# Designing a nanobody against a CheW-like domain-containing protein from Chloroflexota

Target sequence: MLLISMGGEAYALPSSSVREVIRYREFTPVPGAPPILPGILSQRGLILPIVNAYPLLGLAAPPVSRATRLVIIAHRDVDLALLVEAVHDLAAIDLDTIEPLPVALDPARARFLRGLVHTGEQLIPLLDLDELIASVRA

Starting nanobody, numbered sequentially along the chain: QVQLQESGGGLVQPGGSLRLSCIASGRTSGIQAMGWFRQVPGKERTFVSGIIWWLDSTYYVNSVKGRFTISRDRAKNTVYLQMNSLKPEDTAVYYCAAQRGSEYRAYWGQGTQVTVSS

A model of the two together, with the target as the first chain:
């Protein structure tokens, strides 16, 4: 799992879907696009939509900082660049221990999470890339 | 492996129009995006316009918005760039690029010269 921050909170991504982590840099904006698709990242002939998942998770996007990263994701033959507040570490996955989300969690946020995973003694929510991609296609 | 063939470049006066074509061949199943980049001598290739298949959406750099239109013919694995109201600063070699899903690499055409002379 790749550990990231969004809205001051930790989230996990399946590391098998992560191709590269790059520093935030100027991208091509898309006027009139929904807030979850602010623009595209283009370089070396790659054309990748930038996905801002903050509204989907019910979070306010922080200002860009030196920690801001673009996580290049390939999932279900779809390529995208996820905008994150920071990238922390790779954690070993305990494949038997995706735990259910708390029942009190905001349902809007919960639909984009697959469950909780362990990293050491901490439980970290795992992002649901299938739901993320489906929401962006809408 | 994907092979790309550009055509449609040439010499045109300012205010004129050109239509570029890019035909993809080889392993074209799984292409998830195609687009156009341009290069002026001594500078790196820069993005001009693109189509992302899985979003069914088109994108433009600000300097060409409203003047250039990208389109595709899905049956022919072909993308087009209609370039209107051409300016001398549009002079460049235009390259087609394609990407297949999850490969995280680009395939390039050979380029086609566009010259807008005053």
């Amino acid at each position: 799992m790749l550990l990231i921050s969004m809205g001051g909170e930790a989230y996990a991504l399946p590391s098998s879907s992560v191709r590269e982590v790059i520093r935030y840099r100027e991208f091509t904006p898309v006027p009139g696009a929904p807030p979850i698709l602010p623009g595209i990242l283009s370089q070396r002939g790659l054309i990748l939509p930038i996905v801002n998942a903050y509204p989907l998770l019910g979070l306010a996007a922080p200002p860009v900082s030196r920690a801001t990263r673009l996580v290049i994701i390939a999932h279900r033959d779809v390529d995208l660049a996820l905008l994150v507040e920071a990238v922390h570490d790779l954690a070993a996955i305990d494949l038997d221990t995706i735990e259910p989300l708390p029942v009190a969690l905001d349902p809007a946020r919960a639909r984009f999470l697959r469950g909780l995973v362990h990293t050491g003694e901490q439980l970290i929510p795992l992002l649901d890339l299938d739901e993320l991609i489906a929401s962006v296609r809408a | 492996q994907v092979q790309l063939q550009e055509s449609g470049g040439g010499l045109v006066q300012p205010g004129g129009s050109l239509r570029l074509s890019c035909i993809a061949s080889g392993r074209t199943s799984g292409i998830q995006a195609m687009g156009w980049f341009r290069q002026v001598p001594g500078k790196e290739r820069t993005f001009v316009s693109g189509i992302i298949w899985w979003l069914d959406s088109t994108y433009y750099v600000n300097s060409v918005k409203g003047r250039f239109t990208i389109s595709r013919d899905r049956a022919k694995n072909t993308v087009y760039l209609q370039m209107n109201s051409l300016k001398p600063e549009d002079t460049a070699v235009y390259y087609c690029a394609a990407q297949r899903g999850s490969e995280y690499r680009a395939y390039w055409g050979q380029g086609t010269q566009v010259t807008v002379s005053s």

All structures and binding outcomes here are computed rather than measured.

## Trial 1: L55I and Q99N

Problem: What happens when the binder's CDR2 Leu55 becomes isoleucine and its CDR3 Gln99 shortens to asparagine?

Solution: The pair is predicted to strengthen binding and becomes the working design. Asn99 keeps glutamine's hydrogen bond to the target's Ile47 backbone and adds one to the Gly45 backbone, suggesting that a shorter amide fits better. Ile55 loses target Leu37, while binder Gln32 gains hydrogen bonds to target Asp79. Neither substitution can be credited alone.

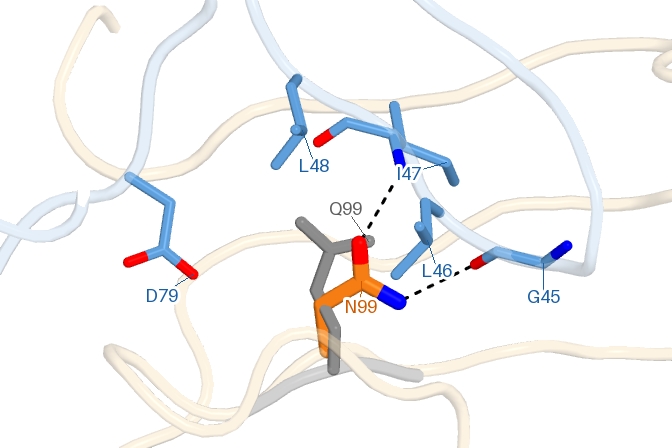
Q99N near target Gly45 and Ile47, with the old side chain gray, the new one orange and target residues blue. Throughout, dashed lines are the polar contacts of just the one model drawn; only those that persist from model to model count as bonds in the text.

## Trial 2: Q32D and N99E

Problem: How does the binder fare with acids replacing CDR1 Gln32 and CDR3 Asn99?

Solution: It comes out far behind in the prediction, with no reliable pose. The original amides bond to target Asp79 and the backbone of Gly45 and Ile47. Carboxylates cannot donate hydrogen bonds and may repel Asp79.

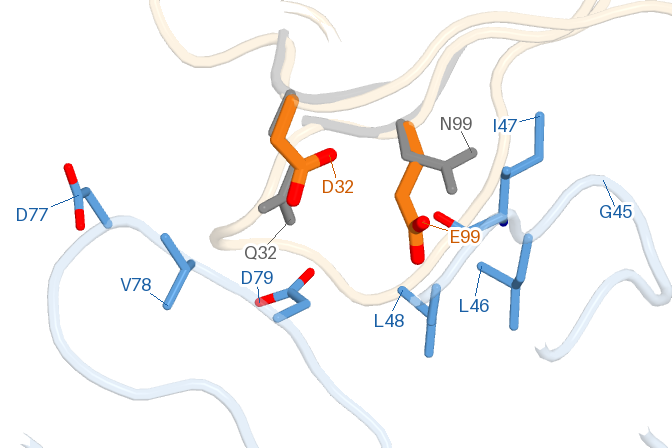
Q32D and N99E overlaid on the earlier pose, near target Ile47 and Asp79.

## Trial 3: G35P and I55V

Problem: What follows from proline at CDR1 position 35 and a smaller valine at CDR2 position 55?

Solution: Predicted binding is about level, so the working design stays. Pro35 rests against target Ile47, which glycine only grazes, but binder Phe37 loses that contact. Val55 trades target Pro49 for Leu37. Gains and losses may cancel.

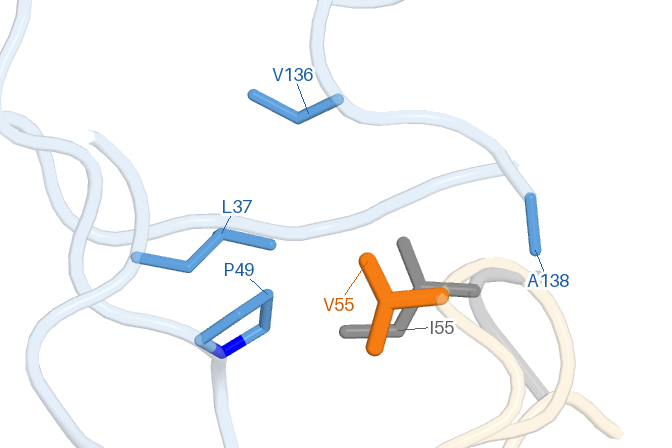
I55V among target Leu37, Pro49 and Val136.

## Trial 4: N99L and S102Y

Problem: How do leucine and tyrosine compare with CDR3's small, polar Asn99 and Ser102?

Solution: This variant is a much poorer predicted binder and cannot be placed with confidence. Leucine cannot reproduce Asn99's hydrogen bonds to the target backbone, and tyrosine may crowd the spot where Ser102 meets target Asp79.

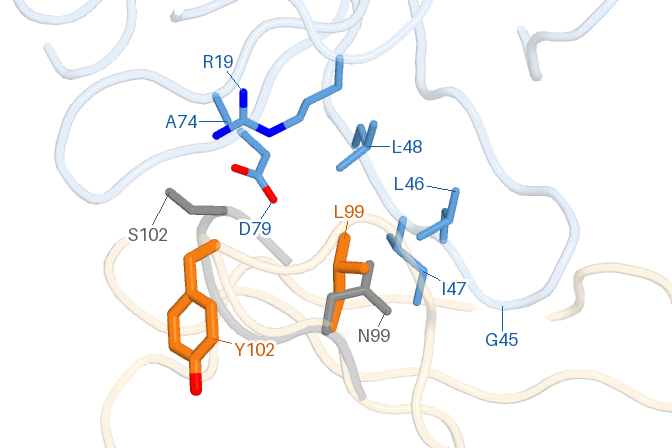
N99L and S102Y overlaid on the earlier pose, near target Ile47 and Asp79.

## Trial 5: G35Y and G50D

Problem: What if CDR1 Gly35 acquires an aromatic ring and CDR2 Gly50 an acid?

Solution: Binding is predicted to weaken sharply, and no dependable pose emerges. Both glycines lie just within reach of target Ile47, where tyrosine may lack room and aspartate could bury an unpaired charge.

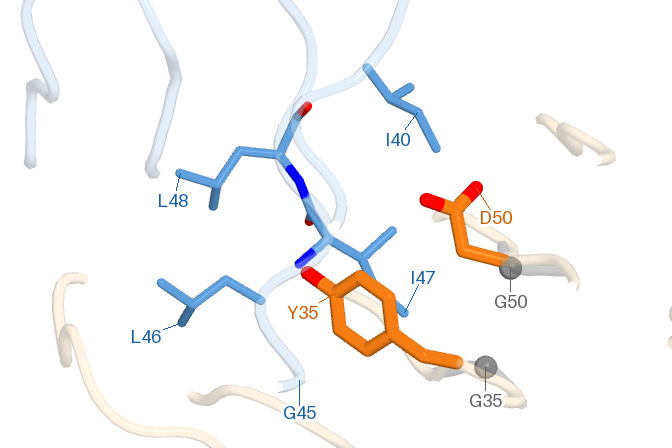
G35Y and G50D overlaid on the earlier pose, around target Ile40 and Ile47.

## Trial 6: N99H and Y104H

Problem: What does histidine do in place of both Asn99 and Tyr104 in CDR3?

Solution: The result is far inferior by the score. His99 bonds to target Asp79 instead of the Gly45 and Ile47 backbone, apparently a poor exchange. His104 keeps target Arg19 but loses tyrosine's other contacts, including a hydrogen bond to Glu20.

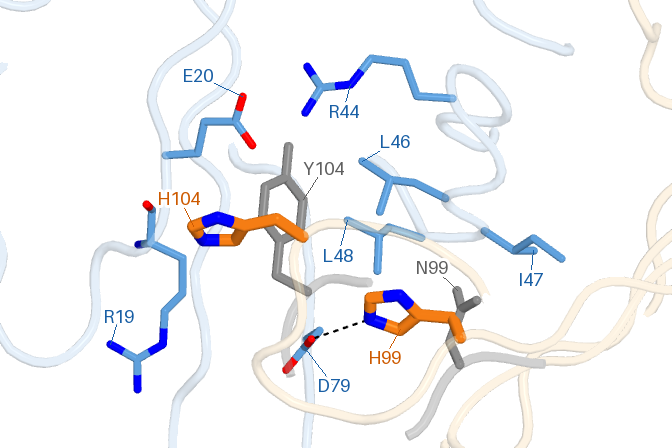
N99H and Y104H with target Arg19, Glu20 and Asp79.

## Trial 7: W54L and G101K

Problem: CDR2 Trp54 shrinks to leucine while CDR3 Gly101 becomes lysine. Which way does the prediction move?

Solution: The variant comes out behind. Lys101 forms a salt bridge with target Asp77, but Leu54 gives up tryptophan's contacts with target Pro49, Leu80, Ile133 and Val136. The charge pair probably cannot repay so much lost hydrophobic burial.

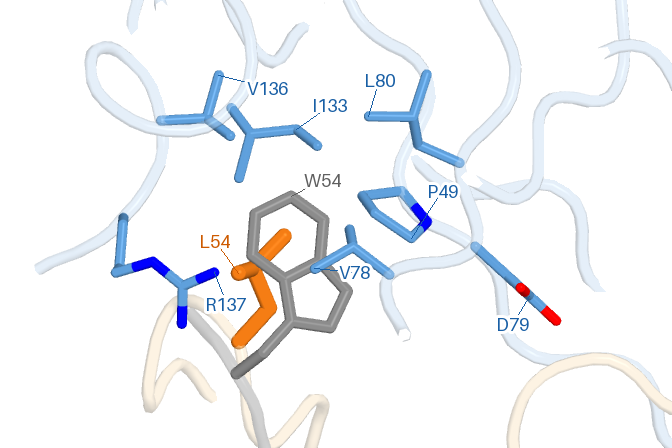
W54L facing target Pro49, Leu80, Ile133 and Val136.

## Trial 8: N99W and A106R

Problem: What is the effect of enlarging CDR3 Asn99 to tryptophan and Ala106 to arginine?

Solution: A far weaker binder is expected, and its placement is uncertain. Both original residues meet the target loop at Gly45, where large side chains may obstruct a close approach.

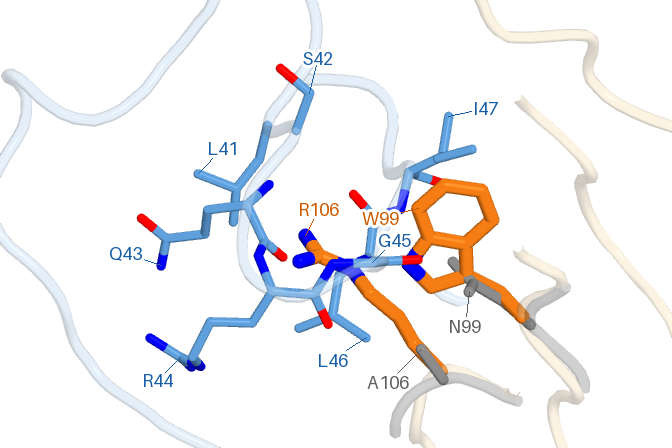
N99W and A106R overlaid on the earlier pose, beside target Arg44, Gly45 and Leu46.

## Trial 9: N99D and Y104L

Problem: How does CDR3 respond to aspartate at position 99 and leucine at 104?

Solution: The pair is predicted to weaken binding greatly. Aspartate resembles asparagine in shape, yet loses the bonds to the target backbone and puts negative charge near target Asp79, a likely penalty. Leu104 retains target Arg19 and Ile72 but loses Glu20 and Leu46.

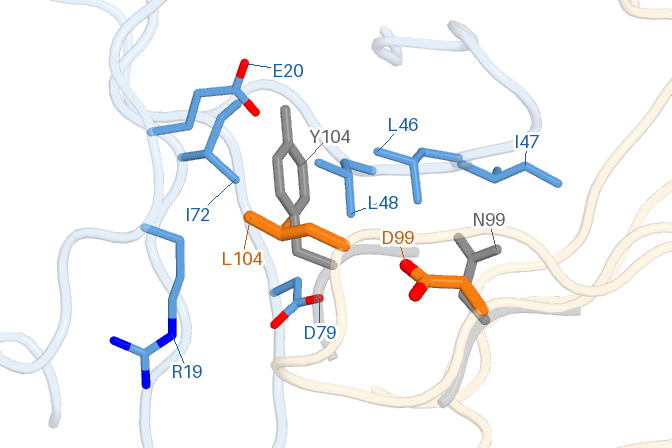
N99D and Y104L with target Arg19, Ile72 and Asp79.

## Trial 10: Y59P and Y104N

Problem: What if CDR2 Tyr59 becomes proline and CDR3 Tyr104 becomes asparagine?

Solution: This variant comes out ahead in the prediction and is the new working design. Pro59 keeps target Val30 and exchanges Ile40 for Leu37, while Asn104 only brushes the target, so tyrosine's broad contacts there appear dispensable. Binder Ile52 now reaches target Ile40, and binder Asp56 bonds backbone to backbone with target Arg137. These indirect changes may explain the gain.

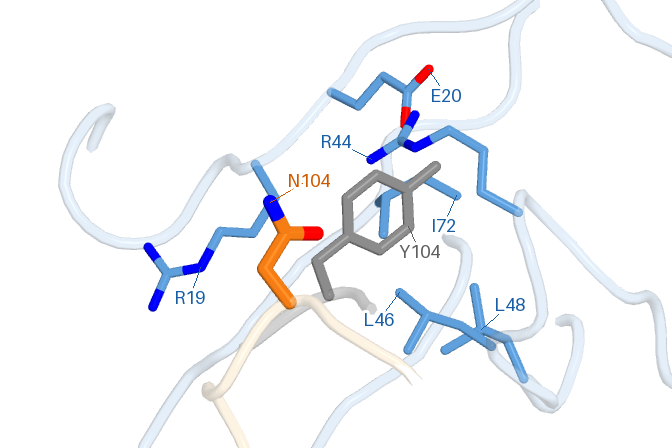
Y104N near target Arg19, Glu20 and Leu46.

## Trial 11: I52R and A97S

Problem: How do arginine at CDR2 position 52 and serine at CDR3 position 97 fare?

Solution: They make a much poorer predicted binder, without a trustworthy pose. Ile52 nestles among target Ile40, Ile47, Leu48 and Pro49, a nonpolar patch likely to reject a charge. Ala97 has little contact to lose, though serine may contribute.

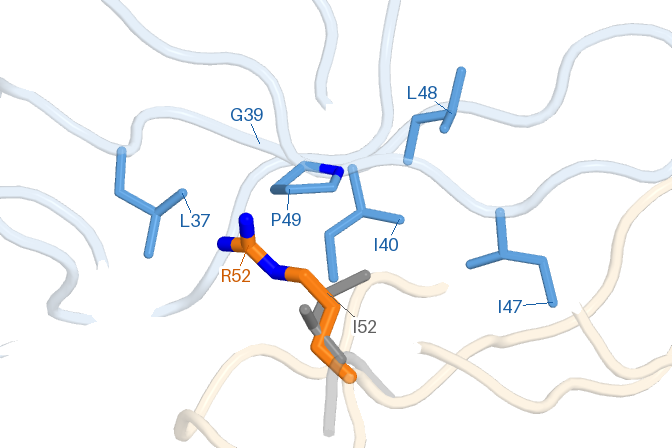
I52R overlaid on the earlier pose, against target Ile40, Ile47 and Pro49.

## Trial 12: W54T and D56N

Problem: Within CDR2, what comes of changing Trp54 to threonine and Asp56 to asparagine?

Solution: The design is inferior by the score. Neither new residue holds a lasting target contact. Tryptophan's hydrophobic packing disappears, as does Asp56's backbone bond to target Arg137. Threonine is probably too small to span this surface.

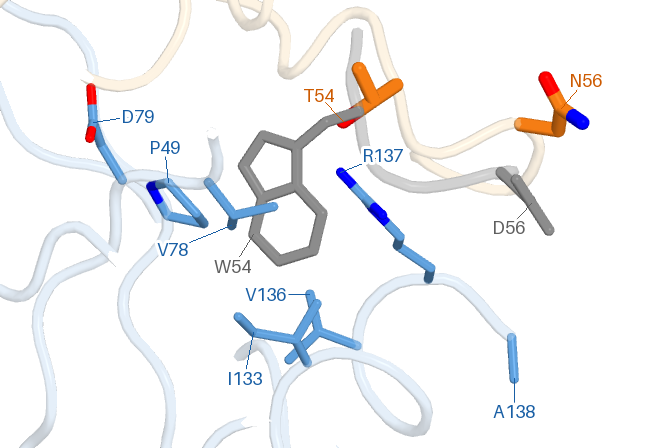
W54T and D56N near target Pro49, Val136 and Arg137.

## Trial 13: W53I and A106V

Problem: What happens with isoleucine replacing CDR2 Trp53 and valine replacing CDR3 Ala106?

Solution: A stronger binder is expected, and both substitutions enter the working design. Val106 keeps alanine's contact with target Gly45 and extends to Leu46, while binder Asn99 gains a bond to the Gly45 backbone. Modest nonpolar growth plausibly improves the fit. Neither residue at binder position 53 steadily touches the target, leaving its role unexplained.

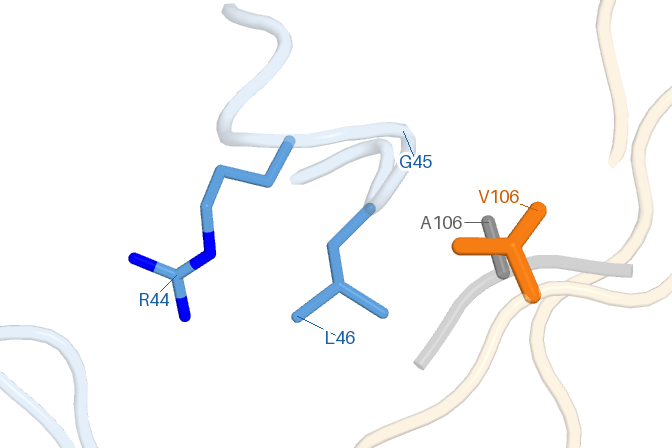
A106V beside target Arg44, Gly45 and Leu46.

## Trial 14: G35R and S102N

Problem: Where do arginine at CDR1 position 35 and asparagine at CDR3 position 102 leave the design?

Solution: It falls far behind in the prediction. Arg35 reaches target Gly45 and Ile47 but seems to displace binder Phe37, which loses both, along with target Ser42. Asn102 bonds to target Asp77, giving up serine's bonds to Arg19 and Val78.

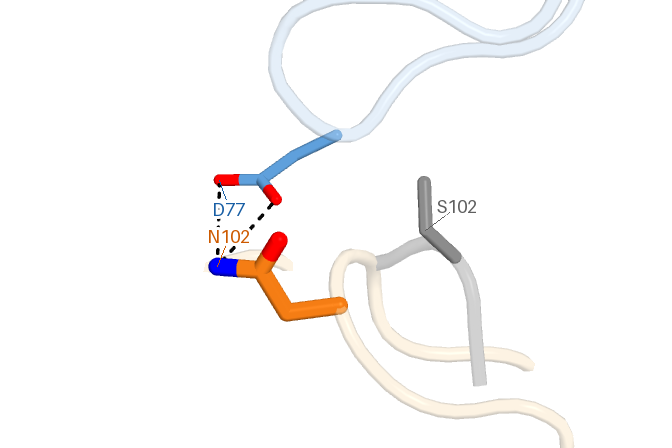
S102N near target Asp77, with the old binder overlaid on the new pose.

## Trial 15: N99S and S102K

Problem: What results when CDR3 Asn99 shortens to serine and Ser102 lengthens to lysine?

Solution: Predicted binding is much weaker. Ser99 seems too short to bond to the target backbone, and Lys102 touches target Asp77 without serine's hydrogen bonds. Binder Trp54 and Asp56 also lose their hydrogen bonds to the target.

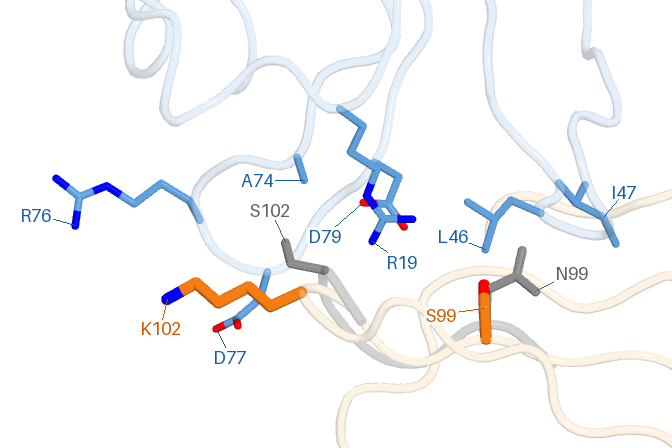
N99S and S102K with target Leu46, Ile47 and Asp77.

## Trial 16: I52D and D56F

Problem: How does CDR2 fare with aspartate at position 52 and phenylalanine at 56?

Solution: The variant is far inferior by the score and has no convincing pose. Like arginine earlier, Asp52 would put charge against the target's hydrophobic Ile40 and Ile47. Phe56 might also disturb the backbone bond to target Arg137.

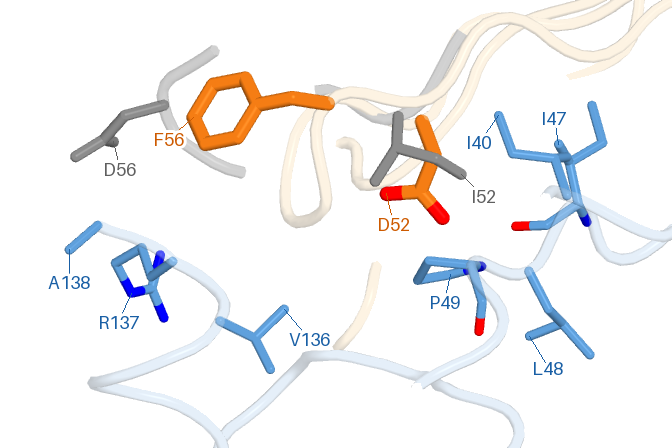
I52D and D56F overlaid on the earlier pose, near target Ile47 and Arg137.

## What this target wants from a binder

The best design comes from trial 13 and carries W53I, L55I, Y59P, Q99N, Y104N and A106V. It is a far better predicted binder than the start, with a confidently modelled interface.

Final sequence: QVQLQESGGGLVQPGGSLRLSCIASGRTSGIQAMGWFRQVPGKERTFVSGIIIWIDSTPYVNSVKGRFTISRDRAKNTVYLQMNSLKPEDTAVYYCAANRGSENRVYWGQGTQVTVSS

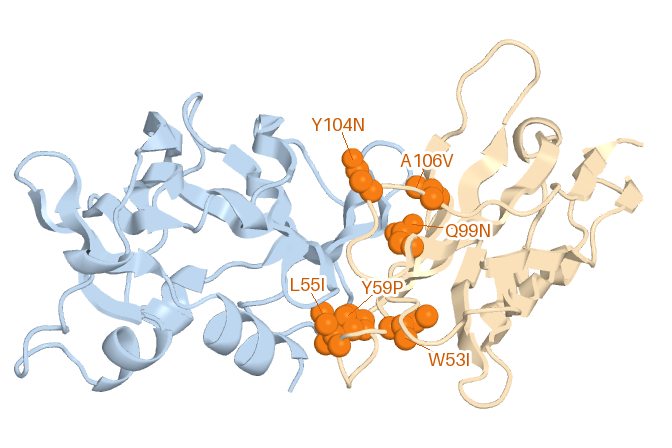
The final complex, with the target pale blue, the binder pale orange and side chains changed from the start as orange spheres.

Because substitutions come in pairs, preferences at single positions are inferences. The predictions favor hydrophobic cover around target Ile47, supplied by binder Ile52 and framework Phe37 and Phe47. They also favor a large aromatic, binder Trp54, spanning target Pro49, Leu80 and the helix bearing Ile133 and Val136. Beside it, binder position 55 suits a branched nonpolar residue, and Asp56 offers its backbone to target Arg137.

In CDR3, the predictions favor a short neutral amide, Asn99, against the target's Gly45 and Ile47 backbone, together with a small polar Ser102 and a compact hydrophobic Val106. Binder positions 53, 59 and 104 need not be aromatic. The predictions disfavor charge at binder position 52, bulk at 35 or 102, smaller residues at 54, and every tested replacement of Asn99.